A largely helical protein surface poses a mixed chemical problem: a binder must cover exposed nonpolar side chains while providing for the charged and polar groups that lie among them. The site examined here, on a DUF1878 family protein from Bacillaceae, combined leucines, a methionine, a histidine and several glutamates. The binder was a 121-residue nanobody (VHH).

Target sequence: MEKRMAKLEYHRSLLLQMVDESKNPFYSLVIAADLAKEEVEEVLSLCEELNKEYEKQKAEGLTIFTPLLLHFAGMLHPRLPLEKTIDALLKQRLFVPLMQEFKKLIETIPSS

Starting nanobody sequence: QVQLVESGGGVVQPGRSLRLSCAASGFTISDYAMGWYRQAPGKQRELVARIGNIIPETNYADSVKGRFTISRDNSKNTMYLQMNSLKPEDTAVYYCAAIELGRSAYLETHWGQGTQVTVSS

Here is the predicted structure of the unmutated complex.
């Protein structure tokens, strides 16, 4: 067991040196944050459920989406930084309309 | 003024149940993700449970899954934590919290004062 894990970790480290992180920035964040498969599934499920709600709210004519961003921020995995995660999802083309809305909302929050 | 007030703590025997309440004033809990945290003496504060504000989404620490249930009653502006099958390791001060974005998208947490839960034989 421990010899197999050490070998896997070494091979993992070599594979990471071969990867262009700019092509899969969300998966790069997952690896850097040391998330388990189940934790990643929870993050993607969070995004998927909020994306469904976003489309529903848009269809109902709503134009203010700050509560969706608050939900995302409050329920996102604690090891994932909010702004970096939004940018990474956008660059990896995951949940693009929702993440574009979130990025817009964050950029309009006044600096202190 | 924003306030979170916990209640329902106490001393109970292992295997029993308690229900914590977190009454909010000065803001509407339906606009915020909410959570319960706990801190045992000499330990860091840890997440126990979270509940989202838009969809009925909950998240639990592994140590409490299947035993604890977070809920909210928006008409009473109150969040709850039902704690079943309590164990001595659940002994801690329990805090409710509201998560909001501060200026420049910095996360801010509003905390209550805490309620003591003691599980002892």
């Amino acid at each position: 067991m421990e010899k197999r894990m050490a070998k896997l970790e070494y091979h993992r480290s070599l594979l990471l040196q071969m990867v262009d992180e700019s092509k899969n920035p969300f998966y790069s964040l997952v690896i850097a944050a040391d998330l388990a498969k189940e934790e990643v599934e929870e993050v993607l499920s969070l995004c998927e459920e909020l994306n469904k709600e976003y489309e529903k709210q848009k269809a109902e004519g709503l134009t203010i989406f700050t509560p969706l961003l608050l939900h995302f921020a409050g329920m996102l995995h604690p090891r994932l930084p909010l702004e970096k995660t939004i940018d990474a999802l956008l660059k990896q083309r995951l949940f693009v309309p929702l993440m574009q809305e979130f990025k817009k909302l964050i950029e309009t929050i006044p600096s202190s | 003024q924003v306030q979170l007030v916990e209640s329902g703590g106490g001393v109970v025997q292992p295997g029993r149940s308690l229900r914590l309440s977190c009454a909010a004033s000065g803001f509407t809990i339906s606009d915020y993700a909410m959570g319960w945290y706990r801190q045992a003496p000499g330990k860091q504060r840890e997440l126990v449970a979270r509940i989202g504000n838009i969809i009925p989404e909950t998240n639990y620490a592994d140590s409490v899954k299947g035993r604890f249930t977070i809920s909210r009653d928006n008409s009473k502006n109150t969040m709850y934590l039902q704690m079943n099958s309590l164990k001595p390791e659940d002994t801690a001060v329990y805090y409710c919290a509201a998560i909001e974005l501060g200026r420049s998208a910095y996360l801010e947490t509003h905390w209550g004062q805490g309620t003591q839960v003691t599980v002892s034989s």

All structures and binding outcomes were computational predictions, and none was measured. Residues were numbered sequentially along each chain, without an antibody numbering scheme.

In the starting model, binder CDR2 residues R50, N53, I54, I55 and E57 lay against the target segment from P67 to L76 and the nearby target glutamates E49 and E53. Binder A33 in CDR1 rested on target G74, while CDR3 reached target L69, L70, A73, G74, I106 and the C-terminal tail. This design served as the first lead, and each variant was built on the current lead and ranked against it.

N53D made predicted binding far weaker. Binder N53 had lain against target H71 and formed hydrogen bonds to the backbone of P67 and H71. Aspartate has a similar shape but replaces the amide's hydrogen-bond donor with a charged oxygen, probably a poor partner for backbone carbonyls. The variant could not be placed reliably on the target and was discarded.

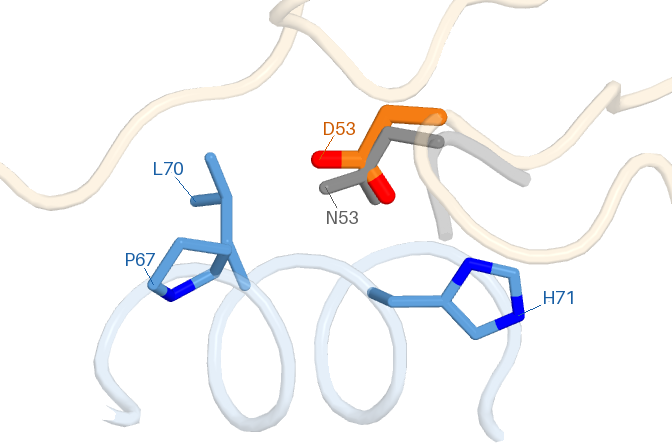
Binder mutation N53D beside target P67, L70 and H71, with the old side chain in gray, the new one in orange and target residues in blue. Each close-up shows one of several predicted models, with close polar atoms joined by dashes; only those that persist from model to model count as bonds in the text.

The binder with G52K+N53R was predicted to underperform the current lead by a wide margin. In CDR2, G52 had only grazed target H71 and M75, next to the hydrogen bonds made by binder N53. Two long, positive side chains may have crowded this close approach, but no dependable binding geometry emerged, and their effects could not be separated.

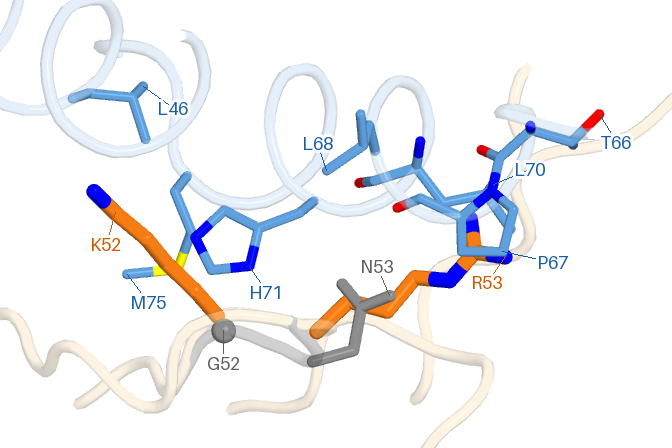
The G52K+N53R variant laid onto the earlier design's pose, with target L46, P67, H71 and M75 among the residues drawn.

Modelling of G52A indicated impaired binding to the target. Even one added methyl group at this binder position left the placement of the nanobody uncertain. Glycine may have been favored because there was little room beside target H71 and M75, or because CDR2 needed a backbone conformation that other residues adopt less readily.

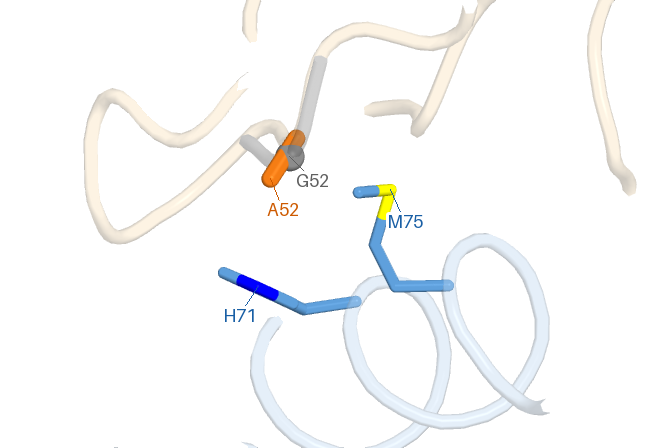
Binder mutation G52A beside target H71 and M75.

E57R yielded a tighter predicted binder of the target. The glutamate in CDR2 had formed a hydrogen bond with target H71 and rested on M75. Arginine gave up that bond but kept the M75 contact, formed salt bridges with target E42 and E49, hydrogen-bonded to S45 and the E42 backbone, and lay along S45 and L46. Placing a positive charge beside this acidic patch plausibly explained the gain. Elsewhere, binder L101 reached target L82, while binder I55 and R103 lost contact with target H71 and S111, respectively. This variant became the current lead.

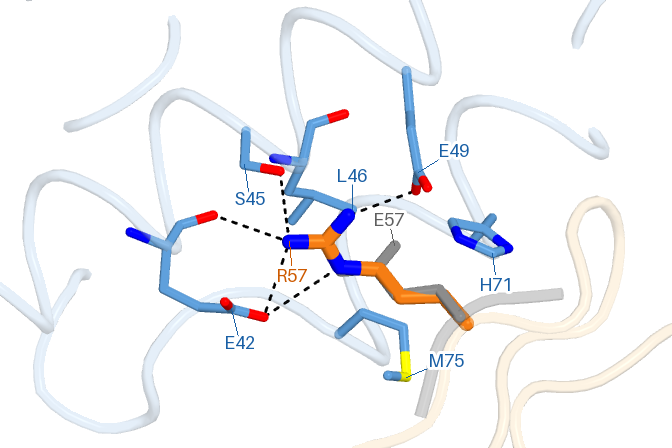
Binder mutation E57R with target E42, S45, L46, E49, H71 and M75.

G52D+R103Q made computed binding much weaker. Binder G52 had sat at the edge of target H71 and M75, and R103 in CDR3 had touched target S112. No reliable complex was obtained from which to read new contacts. The earlier G52A result made the aspartate a likely contributor, although a cost from R103Q could not be excluded.

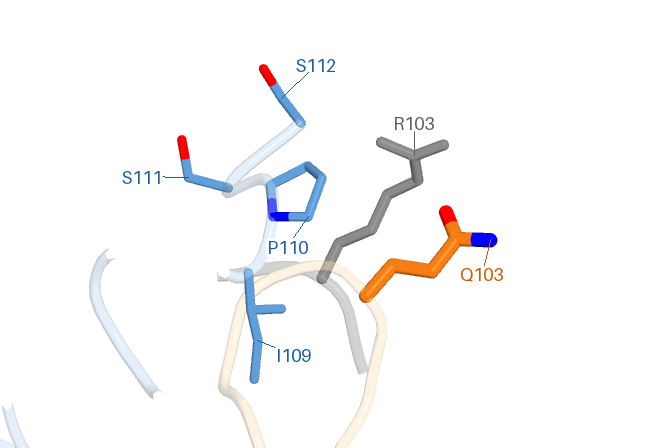
Binder mutation R103Q near target I109, P110, S111 and S112.

The binder with R50Q fell short of the current lead in predicted binding. In CDR2, R50 had hydrogen-bonded to the backbone of target G74, M75 and L76, where a helix ends and carbonyl groups tend to be exposed. Glutamine still touched M75 but bonded only to G74, consistent with its shorter reach and fewer donors. CDR3 also lost contact with target L82 and E83.

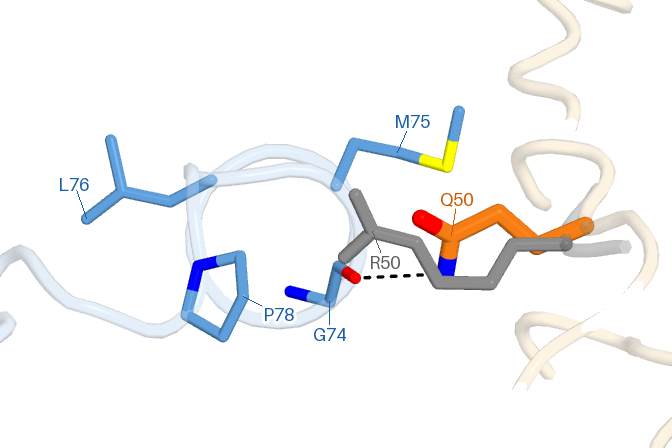
Binder mutation R50Q beside target G74, M75, L76 and P78.

The model output for I54F was impaired binding. Binder I54 in CDR2 had fitted against target E53, P67, L68 and H71, with its backbone hydrogen-bonded to H71. Phenylalanine kept the other contacts but lost both the packing and the bond with the histidine, suggesting that the larger ring displaced the loop. A new hydrogen bond from binder N59 to target E42 evidently did not compensate.

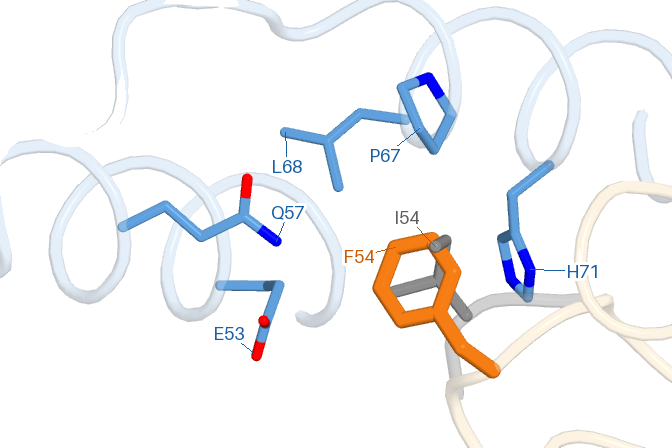
Binder mutation I54F among target E53, Q57, P67, L68 and H71.

D31T yielded a binder predicted to be about equivalent to the current lead. Aspartate and threonine at this CDR1 position both made only marginal contact with target L70, so removing the charge probably mattered little. Binder R103 gained a hydrogen bond to the backbone of target S111 without evident benefit, and the mutation was not carried forward.

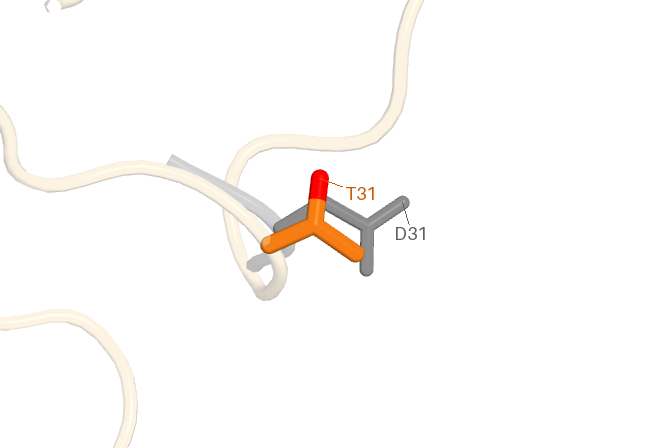
Binder mutation D31T, with no target residue close enough to be drawn.

R50F made modelled binding far weaker. Phenylalanine has no side-chain donors to replace the arginine's hydrogen bonds to the backbone of target G74, M75 and L76, and the variant found no convincing position on the target. Together with the smaller loss for glutamine, this suggested that hydrogen bonding mattered more here than hydrophobic bulk, although the rigid ring may also have fitted poorly.

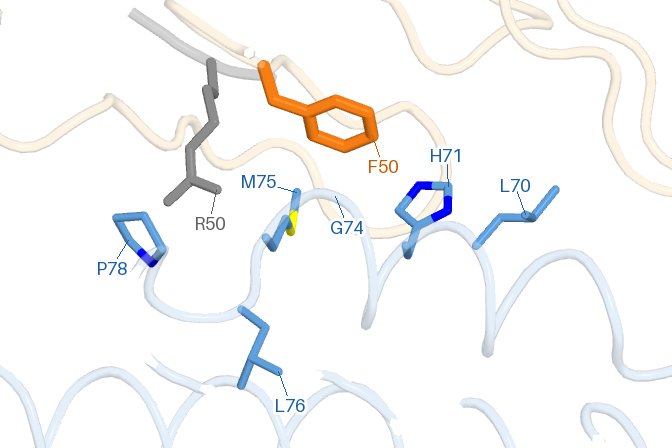
Binder mutation R50F with target L70, H71, G74, M75, L76 and P78.

The binder with D31L+I54V was predicted to outbind the current lead. Binder L31 remained at the fringe of target L70, and V54 preserved the isoleucine's contacts with target E53, P67, L68 and H71, including the hydrogen bond from its own backbone. Nearby, binder I55 regained contact with target H71, and binder N59 bonded to target E42. The smaller valine may have let CDR2 settle better, but the direct contacts did not explain the gain, and neither mutation was tested alone. Both joined E57R in the current lead.

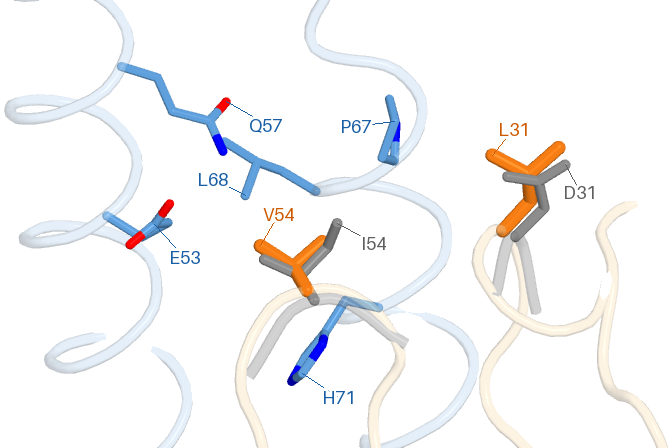
The D31L+I54V variant in close-up, with target E53, Q57, P67, L68 and H71.

For R57Y, the model indicated impaired binding to the target. Tyrosine retained the arginine's hydrogen bond to the backbone of target E42 and its contacts with L46 and M75. It lost the salt bridges to target E42 and E49 and the interactions with S45. A large, neutral side chain thus appeared unable to substitute for a positive one at this patch.

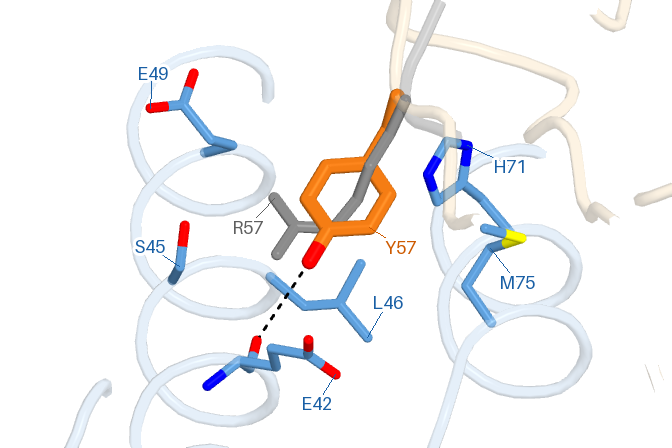
Binder mutation R57Y with target E42, S45, L46, E49, H71 and M75.

A33V, applied to the current lead, gave a tighter binder in the prediction. Alanine in CDR1 had contacted only target G74, whereas valine also reached L70. Glycine leaves a shallow hollow on a helix surface, and the added methyl groups probably filled this space more fully. Binder N53, R103 and L107 gained contacts with target L70, P110 and G74, respectively, while binder I99 lost target G74 and binder L101 lost target L82 and I109. A33V was carried forward into the current lead.

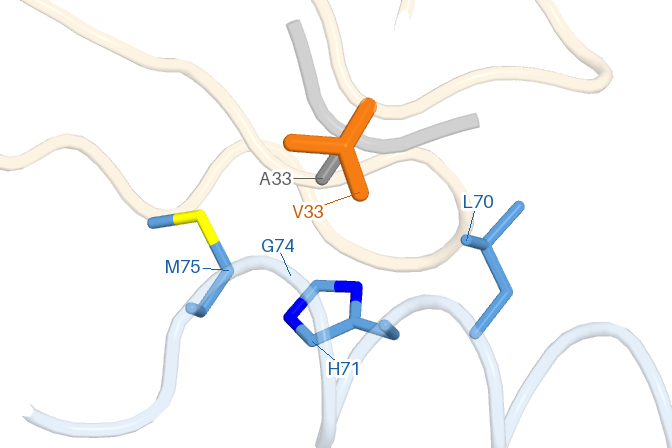
Binder mutation A33V beside target L70, H71, G74 and M75.

R57I+E108Y weakened predicted binding. Isoleucine at binder position 57 merely touched target E49, with none of the salt bridges or hydrogen bonds that arginine had made. Binder position 108 in CDR3 had no consistent target contact before or after, and a backbone hydrogen bond to target H71 shifted from binder N53 to I55. Loss of the arginine was the likelier cause, in line with R57Y, though the pair was not separated.

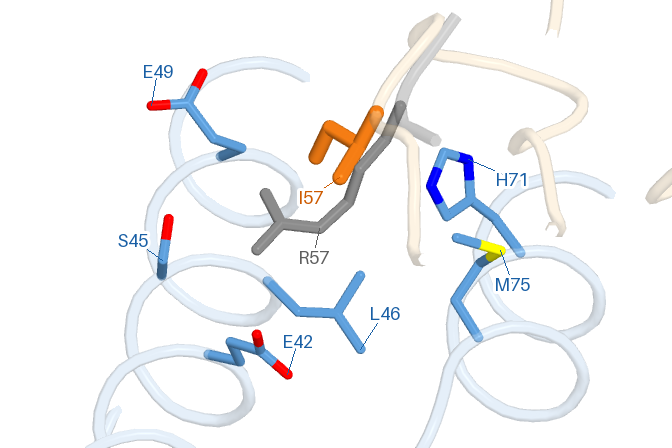
Binder mutation R57I with target E42, S45, L46, E49, H71 and M75.

The binder with I55V roughly matched the current lead in computed binding. Both side chains at this CDR2 position lay against target E49 and E53, suggesting that the extra carbon of isoleucine contributed little. Binder R103 lost its contact with target P110 at no apparent cost. The current lead kept I55.

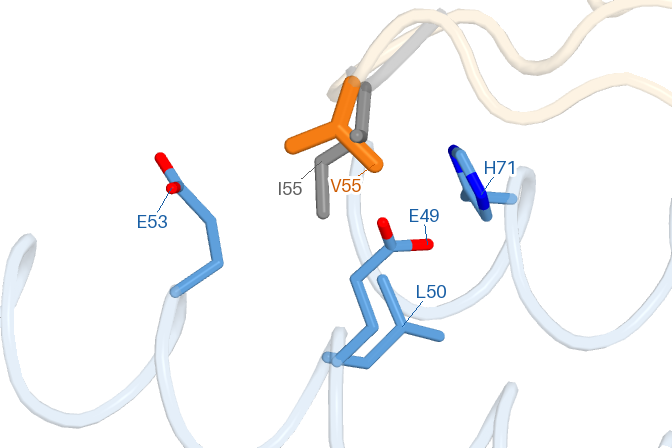
Binder mutation I55V near target E49, L50, E53 and H71.

Modelling of N59G indicated essentially unaltered binding. The asparagine in CDR2 had hydrogen-bonded to target E42 and rested on M75, whereas glycine only brushed M75. An exposed hydrogen bond competes with water and can be worth little overall, which may explain why this one was dispensable. The mutation was not adopted.

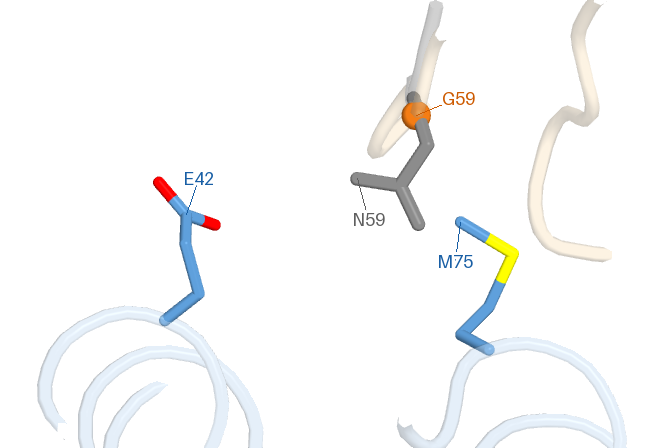
Binder mutation N59G beside target E42 and M75.

L101S+R103Y yielded a much looser predicted binder. In CDR3, L101 had covered target L69 and L70, while serine touched A73 instead. Binder R103 had lain against target P110 and S112, while tyrosine met L82, E83 and I106. The backbone hydrogen bond between binder S104 and target P110 disappeared, and binder V33 and N53 both lost target L70, although CDR1 gained contacts with target P67 and M75. Uncovering the leucines and rearranging CDR3 could both have contributed, so neither mutation could be singled out.

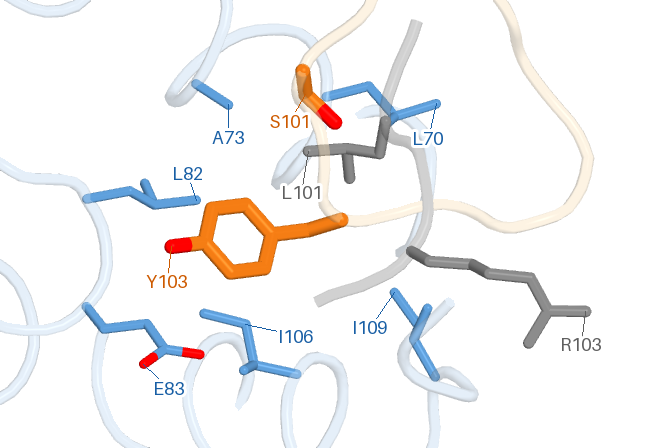
The L101S+R103Y variant with the old binder laid onto the new pose, showing target L70, A73, L82, E83, I106 and I109.

N53W made predicted binding far weaker. Tryptophan touched target P67 and kept the bond from its own backbone to H71, but lost the asparagine's hydrogen bonds to the backbone of target P67 and H71 and its packing against L70 and H71. Binder V33, R103 and L107 also lost contacts, despite some new ones for V33 and L101. With N53D, this suggested that the position depended on both compact size and a suitably placed donor.

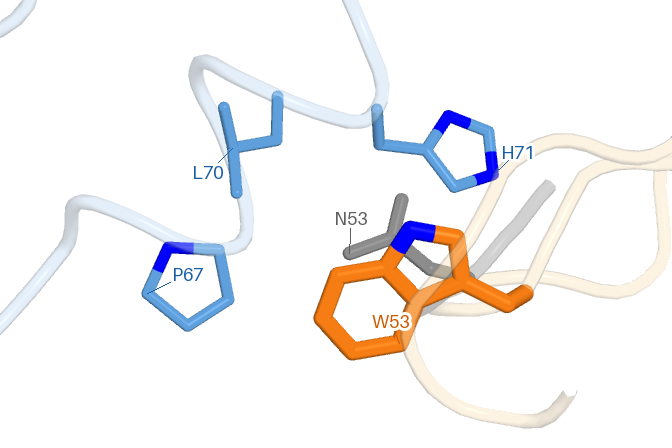
Binder mutation N53W beside target P67, L70 and H71.

The highest-ranked design of the series carried D31L+A33V+I54V+E57R. Its predicted binding was far better than that of the starting nanobody, and its interface was modelled with confidence.

Final nanobody sequence: QVQLVESGGGVVQPGRSLRLSCAASGFTISLYVMGWYRQAPGKQRELVARIGNVIPRTNYADSVKGRFTISRDNSKNTMYLQMNSLKPEDTAVYYCAAIELGRSAYLETHWGQGTQVTVSS

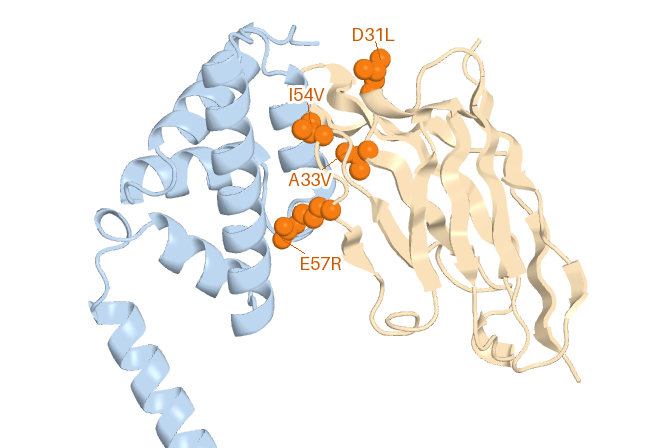
The whole final complex, with the target in pale blue, the binder in pale orange and the side chains that differ from the start as orange spheres.

Overall, the predictions favored a binder whose CDR2 satisfied the target's backbone and complemented its charge. This meant arginine at binder position 50 for the backbone of target G74 to L76, asparagine at binder position 53 for that of target P67 and H71, and arginine at binder position 57 for target E42 and E49. Around these, the preferred binder residues were glycine at 52 and modest aliphatic side chains: valine at 33 over target L70 and G74, valine or isoleucine at 54 and 55, and probably leucine at 101 over target L69 and L70. Binder positions 31 and 59 tolerated the changes tried.

The predictions disfavored adding a side chain at binder position 52, charge or bulk at 53, an aromatic ring at 50 or 54, neutral replacements for the arginines at 50 and 57, and the combined loss of L101 and R103 from CDR3.